# Changing a minibinder against an Alicyclobacillus peptidase domain

The target is a peptidase A2 domain-containing protein from Alicyclobacillus, possibly one domain of it: MNIELRDGLLFVSLTLTHEGVNETIRDLVLDTGAAQSIIDMSAIQSMDVSSRNEDEFVFMSGIGGRESALRKRIDHIQFDSYHMENAHLDFAYLDAHPGINGLLGSDILVSGRFVIDLNKMEVRQEHVK

The starting binder has 84 residues: FYYPPEPGSVSDAEIDLLVKNARRLVLFDFGLKSLSEISPEQLARVRKMAFSMFISQANLSDEEREVYRKNAELFFEKFVKSIQ

This is the structural model for those sequences.
């Protein structure tokens, strides 16, 4: 996947499929300092990701202090050529960060064995069959 | 950056902020137009979510777990007051 460098940040995309609805979320910041991927609630308004009994509140640390989010199970995610079923993602209101729809974190980058190549401006899986 | 918090460091001001954020999250997740519509069953679920949010760590000492339990109770108490 190509990385877009904009304002000193590395932008990528993530595709979600949930209950038959497919959405590609753009403008995610590639962030190896994010232990869990997190998506702005405003970026998923077209998807029915509303209440499930398994949903959890989480709170995390961030640069600006404490962050709170909903941790939800999504049927399927795709990042580049990597696919994951029953993925857990965090969702929060990121109103203070215009132009940023969330963080693509090490939860996906590690499980998918991604290489971040800043010379080629790409993120790719190391050994994809 | 976005990472798990260290145990035992949740101030009263941080709990107020978490309550403010939780109000927005509950409206979205439960499909409510107003928190006045929240049912007793939904409110009980918010309580479970609050306790899970504070005491989900497996490696907490008994003292840390008690601090987080009190934080979860304070969070839920403030949440309930904020919808009345």
């Amino acid at each position: 996947m190509n990385i877009e460098l904009r304002d000193g940040l590395l932008f990528v995309s993530l595709t979600l499929t949930h209950e038959g609805v497919n959405e590609t979320i753009r403008d995610l910041v590639l962030d190896t300092g994010a232990a869990q991927s997190i998506i702005d609630m405003s970026a998923i308004q077209s998807m029915d990701v509303s209440s499930r009994n398994e949903d959890e509140f989480v709170f995390m640390s961030g640069i600006g202090g404490r962050e709170s989010a909903l941790r939800k199970r999504i049927d399927h995610i795709q990042f580049d050529s990597y696919h994951m079923e029953n993925a857990h993602l965090d969702f929060a209101y990121l109103d203070a960060h215009p132009g940023i729809n969330g963080l693509l974190g090490s939860d996906i980058l590690v499980s998918g064995r991604f290489v971040i190549d800043l010379n080629k401006m790409e993120v790719r899986q190391e050994h994809v069959k | 950056f976005y990472y798990p918090p260290e145990p035992g460091s949740v101030s009263d001001a941080e709990i107020d902020l978490l309550v403010k954020n939780a109000r927005r999250l509950v409206l979205f997740d439960f499909g409510l137009k107003s928190l006045s519509e929240i049912s007793p069953e939904q409110l009980a679920r918010v309580r479970k979510m609050a306790f899970s949010m504070f005491i989900s760590q497996a490696n907490l000492s008994d003292e840390e777990r008690e601090v987080y339990r009190k934080n979860a109770e304070l969070f839920f108490e403030k949440f309930v007051k904020s919808i009345q």

The binder's opening loop lies beside target residues 31–38 and 59–61. Its first two helices cover target F57, F59 and Y93, among charged neighbors such as R66, K72 and D95. All structures and binding outcomes here are computed, not measured. Each design is compared with the parent sequence, the best one so far.

## Design 1: F1→S, Y3→N, V10→F, F30→S

Binder F1 touches target D31 and G33, Y3 pairs with S61, V10 meets F59, and F30 grazes S51. What does rearranging these hydrophobic groups do?

Prediction: The design is expected to be a much weaker binder. F10 meets target R66 instead of F59, and S30 loses contact. Lost packing may outweigh N3's new hydrogen bonds.

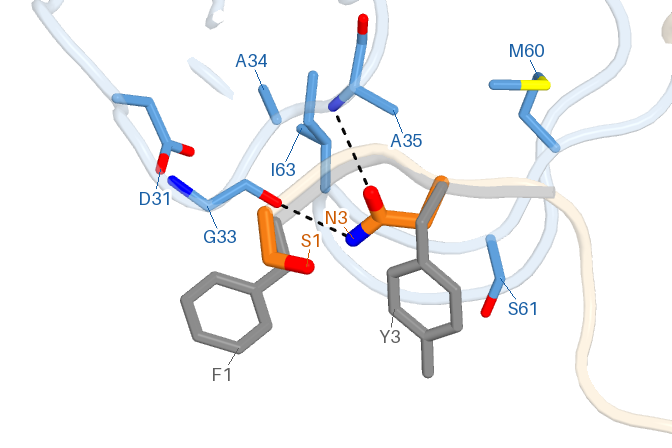
F1→S and Y3→N near target D31, G33 and S61, with old side chains gray, new ones orange and target residues blue. Only one of the repeated predictions is pictured each time, with dashes for its possible hydrogen bonds; only those that persist from model to model count as bonds in the text.

## Design 2: F1→V, Y3→F, E14→L, N21→Q

Binder F1 and Y3 sit as before, E14 forms a salt bridge with target R66, and N21 brushes S68. How do these replacements fare?

Prediction: Expect a much weaker binder. Q21 gains hydrogen bonds, but L14 cannot form the salt bridge and the opening loop loses several backbone bonds, a plausible net cost.

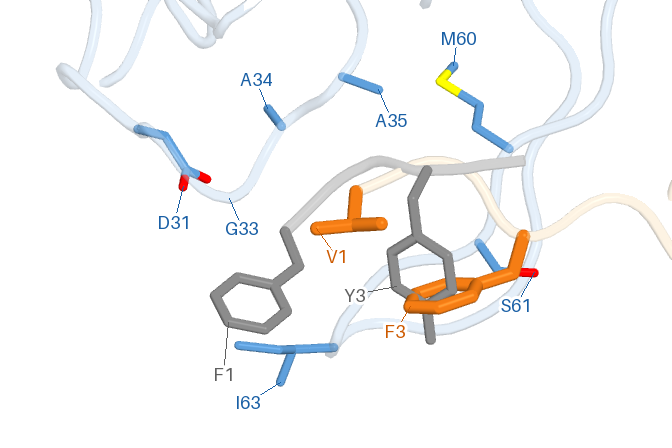
F1→V and Y3→F beside target D31, G33 and S61.

## Design 3: S9→D, N21→T, G31→K, S56→G

Binder S9 and N21 just reach target R66 and S68, respectively; G31 and S56 have no steady partners. Do such peripheral positions matter?

Prediction: This should be a stronger binder, and it becomes the parent sequence. K31 forms a salt bridge with target D48 and bonds to V49's backbone, while T21 rests against S68. Both plausibly help, though neither change is isolated.

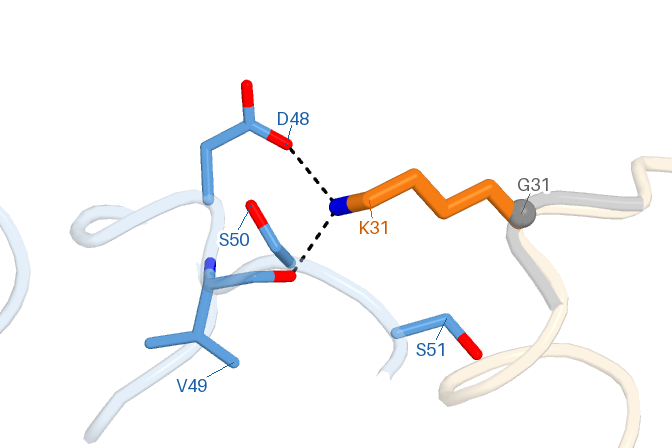
G31→K beside target D48, V49 and S51.

## Design 4: F1→S, P4→N

Binder F1 touches target D31, G33 and I63, and P4 lies against M60. What happens with polar residues here?

Prediction: A stronger binder is expected, and both changes are carried forward. S1 keeps target G33 and N4 only skims F59. Binder L17 and L18 gain contacts, so a freer loop may let the first helix settle differently.

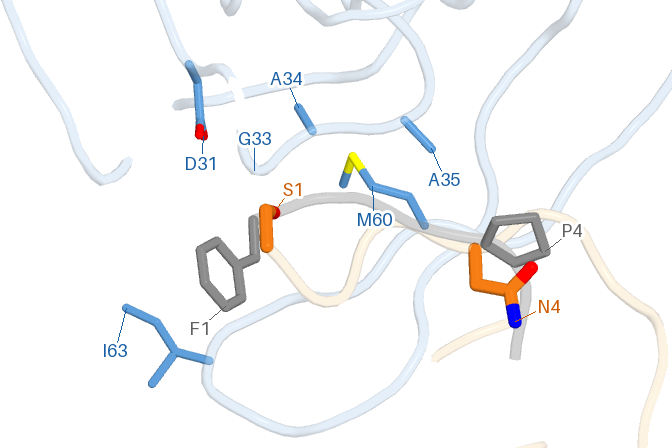
F1→S and P4→N near target G33, M60 and I63.

## Design 5: L17→F, R45→K

Binder L17 touches target G64, G65 and E67; R45 hydrogen-bonds to S51, R52 and N53. Are these similar residues interchangeable?

Prediction: The pair is expected to make a much weaker binder. F17 keeps only target E67, and K45 hardly reaches N53. Lysine preserves the charge but probably cannot reproduce arginine's fan of hydrogen bonds.

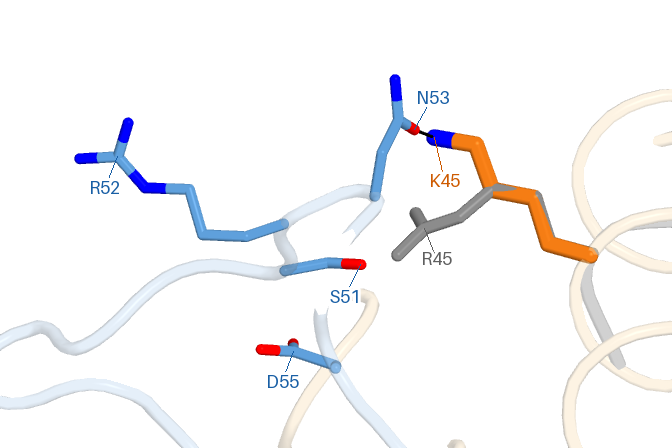
R45→K beside target S51, R52 and N53.

## Design 6: F30→Q, M49→N

Binder F30 rests on target S51, and M49 spans D55, E56 and F57. How do amides compare?

Prediction: They are expected to give a much weaker binder. Q30 loses contact, N49 keeps only target F57, and binder A22 and F75 leave that ring. Its hydrophobic cover seems to matter.

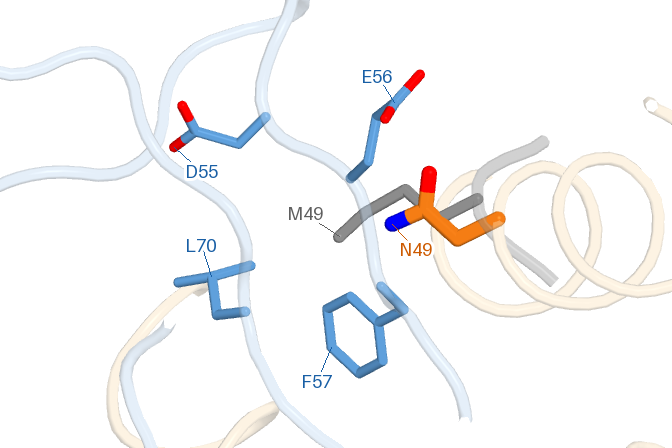
M49→N beside target D55, E56 and F57.

## Design 7: E14→R, R24→K

Binder E14 pairs with target R66; R24 lies on Y93 and pairs with D95. What follows from changing both?

Prediction: A much weaker binder is the expected result. R14 puts positive charge beside target R66, and K24 keeps Y93 but loses D95. Two lost salt bridges are the likely cause.

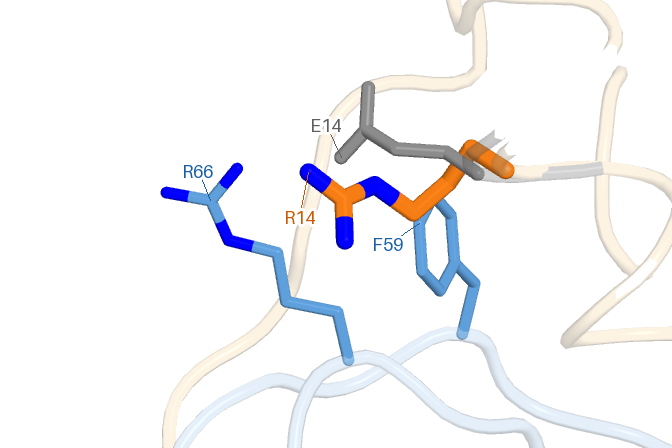
E14→R near target F59 and R66.

## Design 8: S1→A, L17→R, L18→Y, F28→E

Binder S1 touches target G33, L17 meets G64, G65 and E67, and L18 lies on F59, R66 and E67. F28 covers target M41, I44 and Q45. Which way does this combination go?

Prediction: It should be a much weaker binder. R17 and Y18 add hydrogen bonds to the target backbone, but E28 leaves M41 and I44 for Y93. That nonpolar patch probably suits a carboxylate poorly.

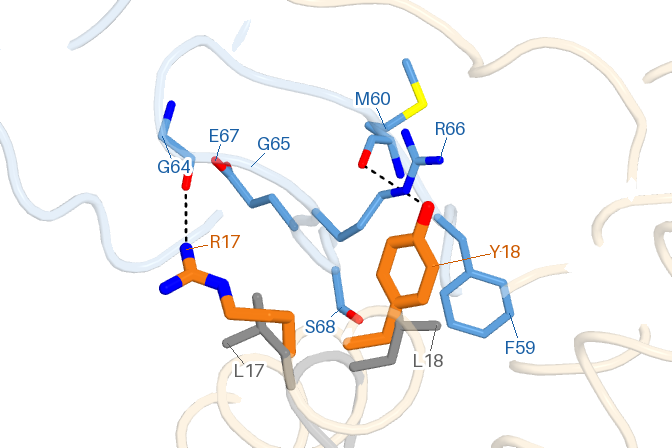
L18→Y and L17→R beside target F59, M60, G64 and R66.

## Design 9: E14→P, L18→Q, F28→Y, K31→R

Binder E14 and K31 form salt bridges with target R66 and D48, while L18 and F28 cover the F59 and M41 patches. How does the interface respond?

Prediction: The design is expected to be a much weaker binder. Its placement is too uncertain for contacts to explain why, although proline could disturb the first helix.

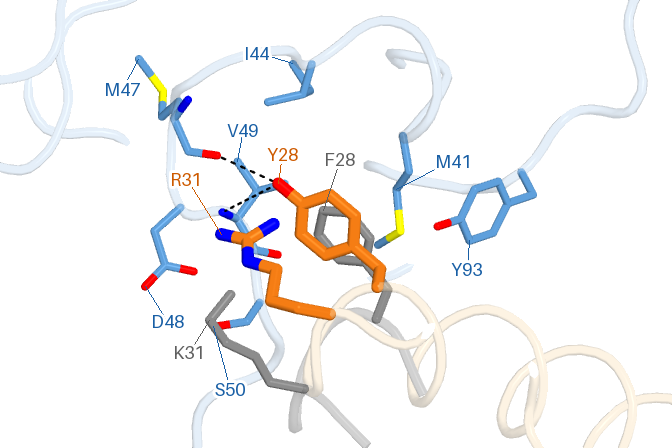
F28→Y and K31→R with target M41, I44 and D48.

## Design 10: S52→N, M53→G, I55→L, A58→P

Of these binder residues, only M53 has steady contacts, with target F57, V58 and F59. What does reworking this stretch do?

Prediction: It yields what should be a stronger binder, the new parent sequence. N52 hydrogen-bonds to target E56, while G53 has little contact. The opening loop shifts, pairing binder Y3 with target A35 and binder N4 with target S61. Removing methionine may make room, but the four changes share the credit.

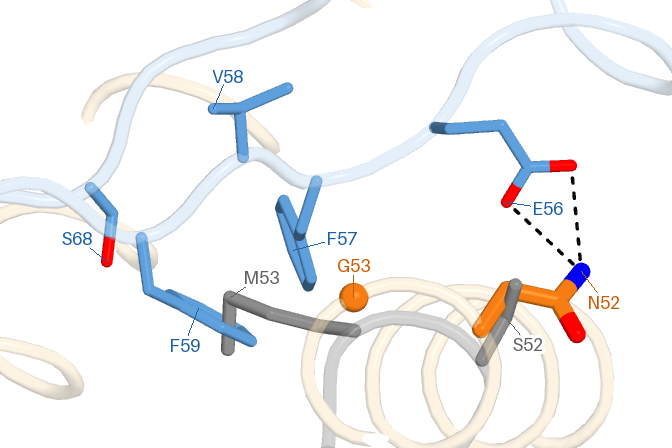
M53→G and S52→N beside target E56, F57 and F59.

## Design 11: P7→R, L18→W, K48→H, F75→Y

Binder P7, L18 and F75 all touch target F59, and K48 grazes E56. What do these substitutions bring?

Prediction: Expect a much weaker binder. W18 and Y75 add hydrogen bonds, but R7 loses contact and binder N52 loses its bond to target E56. Bulkier residues around F59 may disturb the fit.

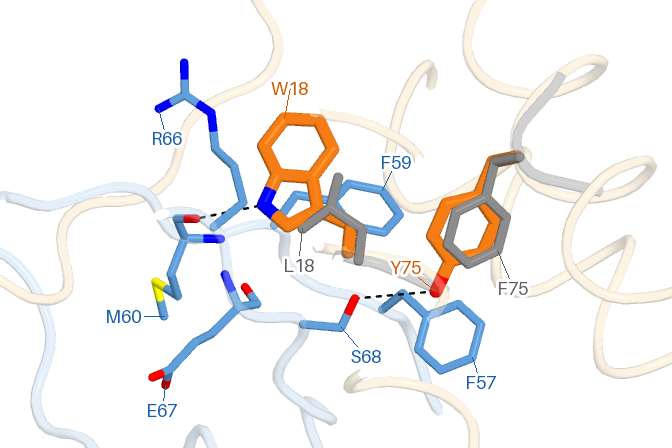
L18→W and F75→Y around target F57, F59 and S68.

## Design 12: E6→K, V10→L, T21→S, R45→Q

Binder E6 bonds through its backbone to target F59 and R66, V10 brushes R66, and T21 bonds to S68. R45 holds three target backbone sites and E56. What is the combined effect?

Prediction: The design is expected to be a weaker binder. S21 keeps its bonds, but K6 loses contact, and Q45 makes fewer bonds and no salt bridge. Both losses probably contribute.

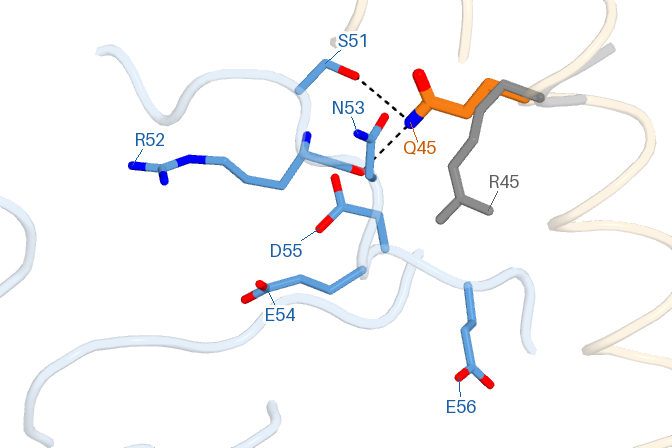
R45→Q beside target S51, R52, D55 and E56.

## Design 13: E6→K, L17→N

Binder E6 bonds to target F59 and R66, which L17 only brushes. How does this pair fare?

Prediction: A weaker binder is expected. N17 bonds to target R66's backbone, but K6 loses its bonds and binder Y3 leaves target A35, I38 and M60. Repulsion from R66 may displace the loop.

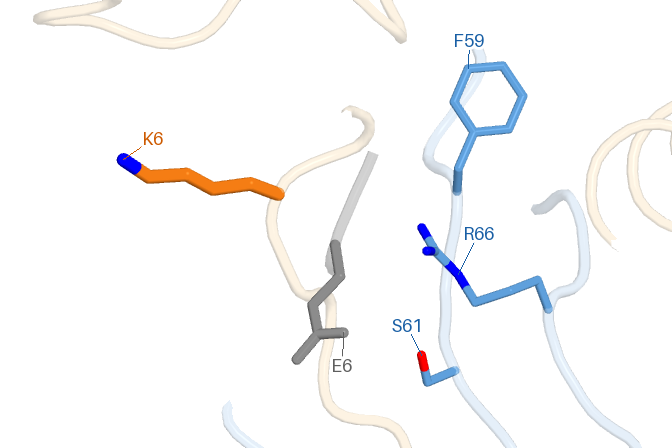
E6→K near target F59, S61 and R66.

## Design 14: E6→K, L17→D

The same binder positions, both next to target R66, now swap in opposite charges. Does aspartate alter the picture?

Prediction: This too should be a weaker binder than the parent sequence. K6 and D17 scarcely touch target R66, and binder Y3 loses the same contacts. The recurring E6→K is the likelier cause, though it is never tested alone.

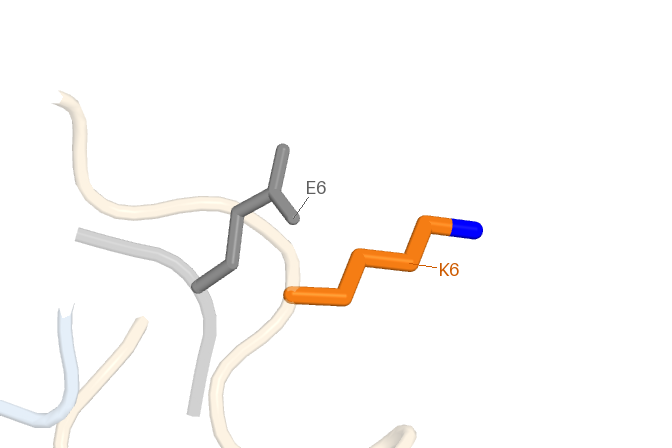
E6→K, with the old binder laid onto the new pose and no target residue close enough to draw.

## Design 15: Y3→T, L17→D

Binder Y3 bonds to target A35 and D90 and lies against Q36, I38 and M60; L17 skims R66. What happens with smaller residues?

Prediction: The result is expected to be a weaker binder. D17 remains marginal, T3 has no steady partner, and binder N4 loses its bond to target S61. Tyrosine's ring and hydroxyl probably anchor the loop.

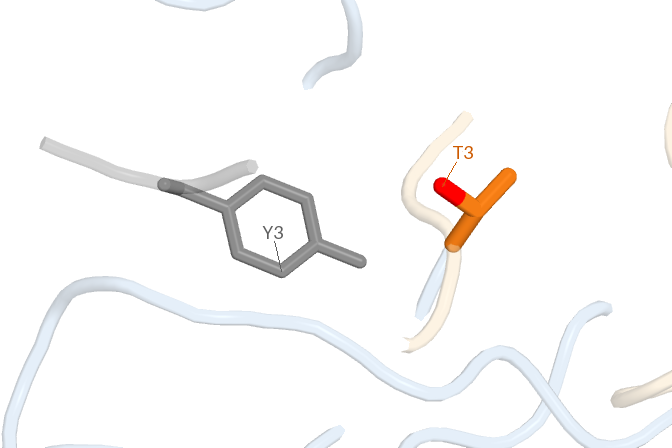
Y3→T, with the old binder laid onto the new pose and no target residue near enough to show.

## Design 16: S1→F, T21→N, N52→S, G53→M

These changes restore starting residues. Binder T21 bonds to target S68 and N52 to E56, while S1 and G53 make only glancing contacts. How does the reversal compare?

Prediction: It should give a weaker binder. F1 and M53 regain contacts, but S52 loses target E56, N21 keeps only one bond to S68, and binder Y3 leaves its site. The parent sequence's loop arrangement may be worth more than the restored packing.

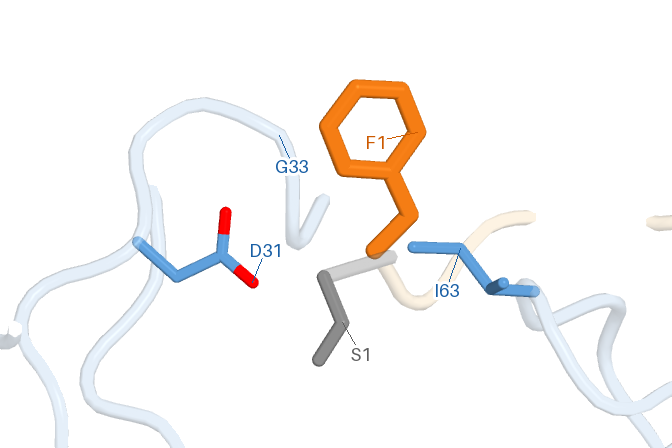
S1→F near target D31, G33 and I63.

## What the target wants

Design 10, which includes the changes of designs 3 and 4, is the best overall and is expected to be a much stronger binder than the start: SYYNPEPGDVSDAEIDLLVKTARRLVLFDFKLKSLSEISPEQLARVRKMAFNGFLGQPNLSDEEREVYRKNAELFFEKFVKSIQ

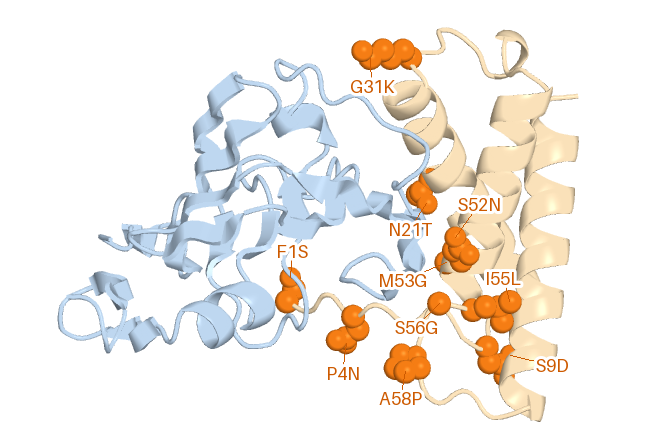
The final complex, with the target pale blue, the binder pale orange and side chains that differ from the start as orange spheres.

The predictions favor hydrophobic cover for target F57 and F59, supplied by binder P7, L18, A22, V26, M49, F54 and F75. Binder L25 covers target L70 and Y93, and F28 covers M41 and I44.

Around this core, they favor matched charges: binder R24 with target D95, D29 with K72, K31 with D48, and R45 with E56, plus an acidic residue at 14 near target R66. Binder T21 and N52 add short polar links to target S68 and E56. In the opening loop, they favor tyrosine at 3 and backbone pairing through N4 and E6, alongside glycine at 53.

Since changes come in groups, single-position lessons remain inferences. The predictions discourage positive charge at binder positions 6 and 14, lysine or glutamine replacing an arginine that makes several contacts, polar residues at 28, 30 and 49, and large rings at 18, even when they add a hydrogen bond.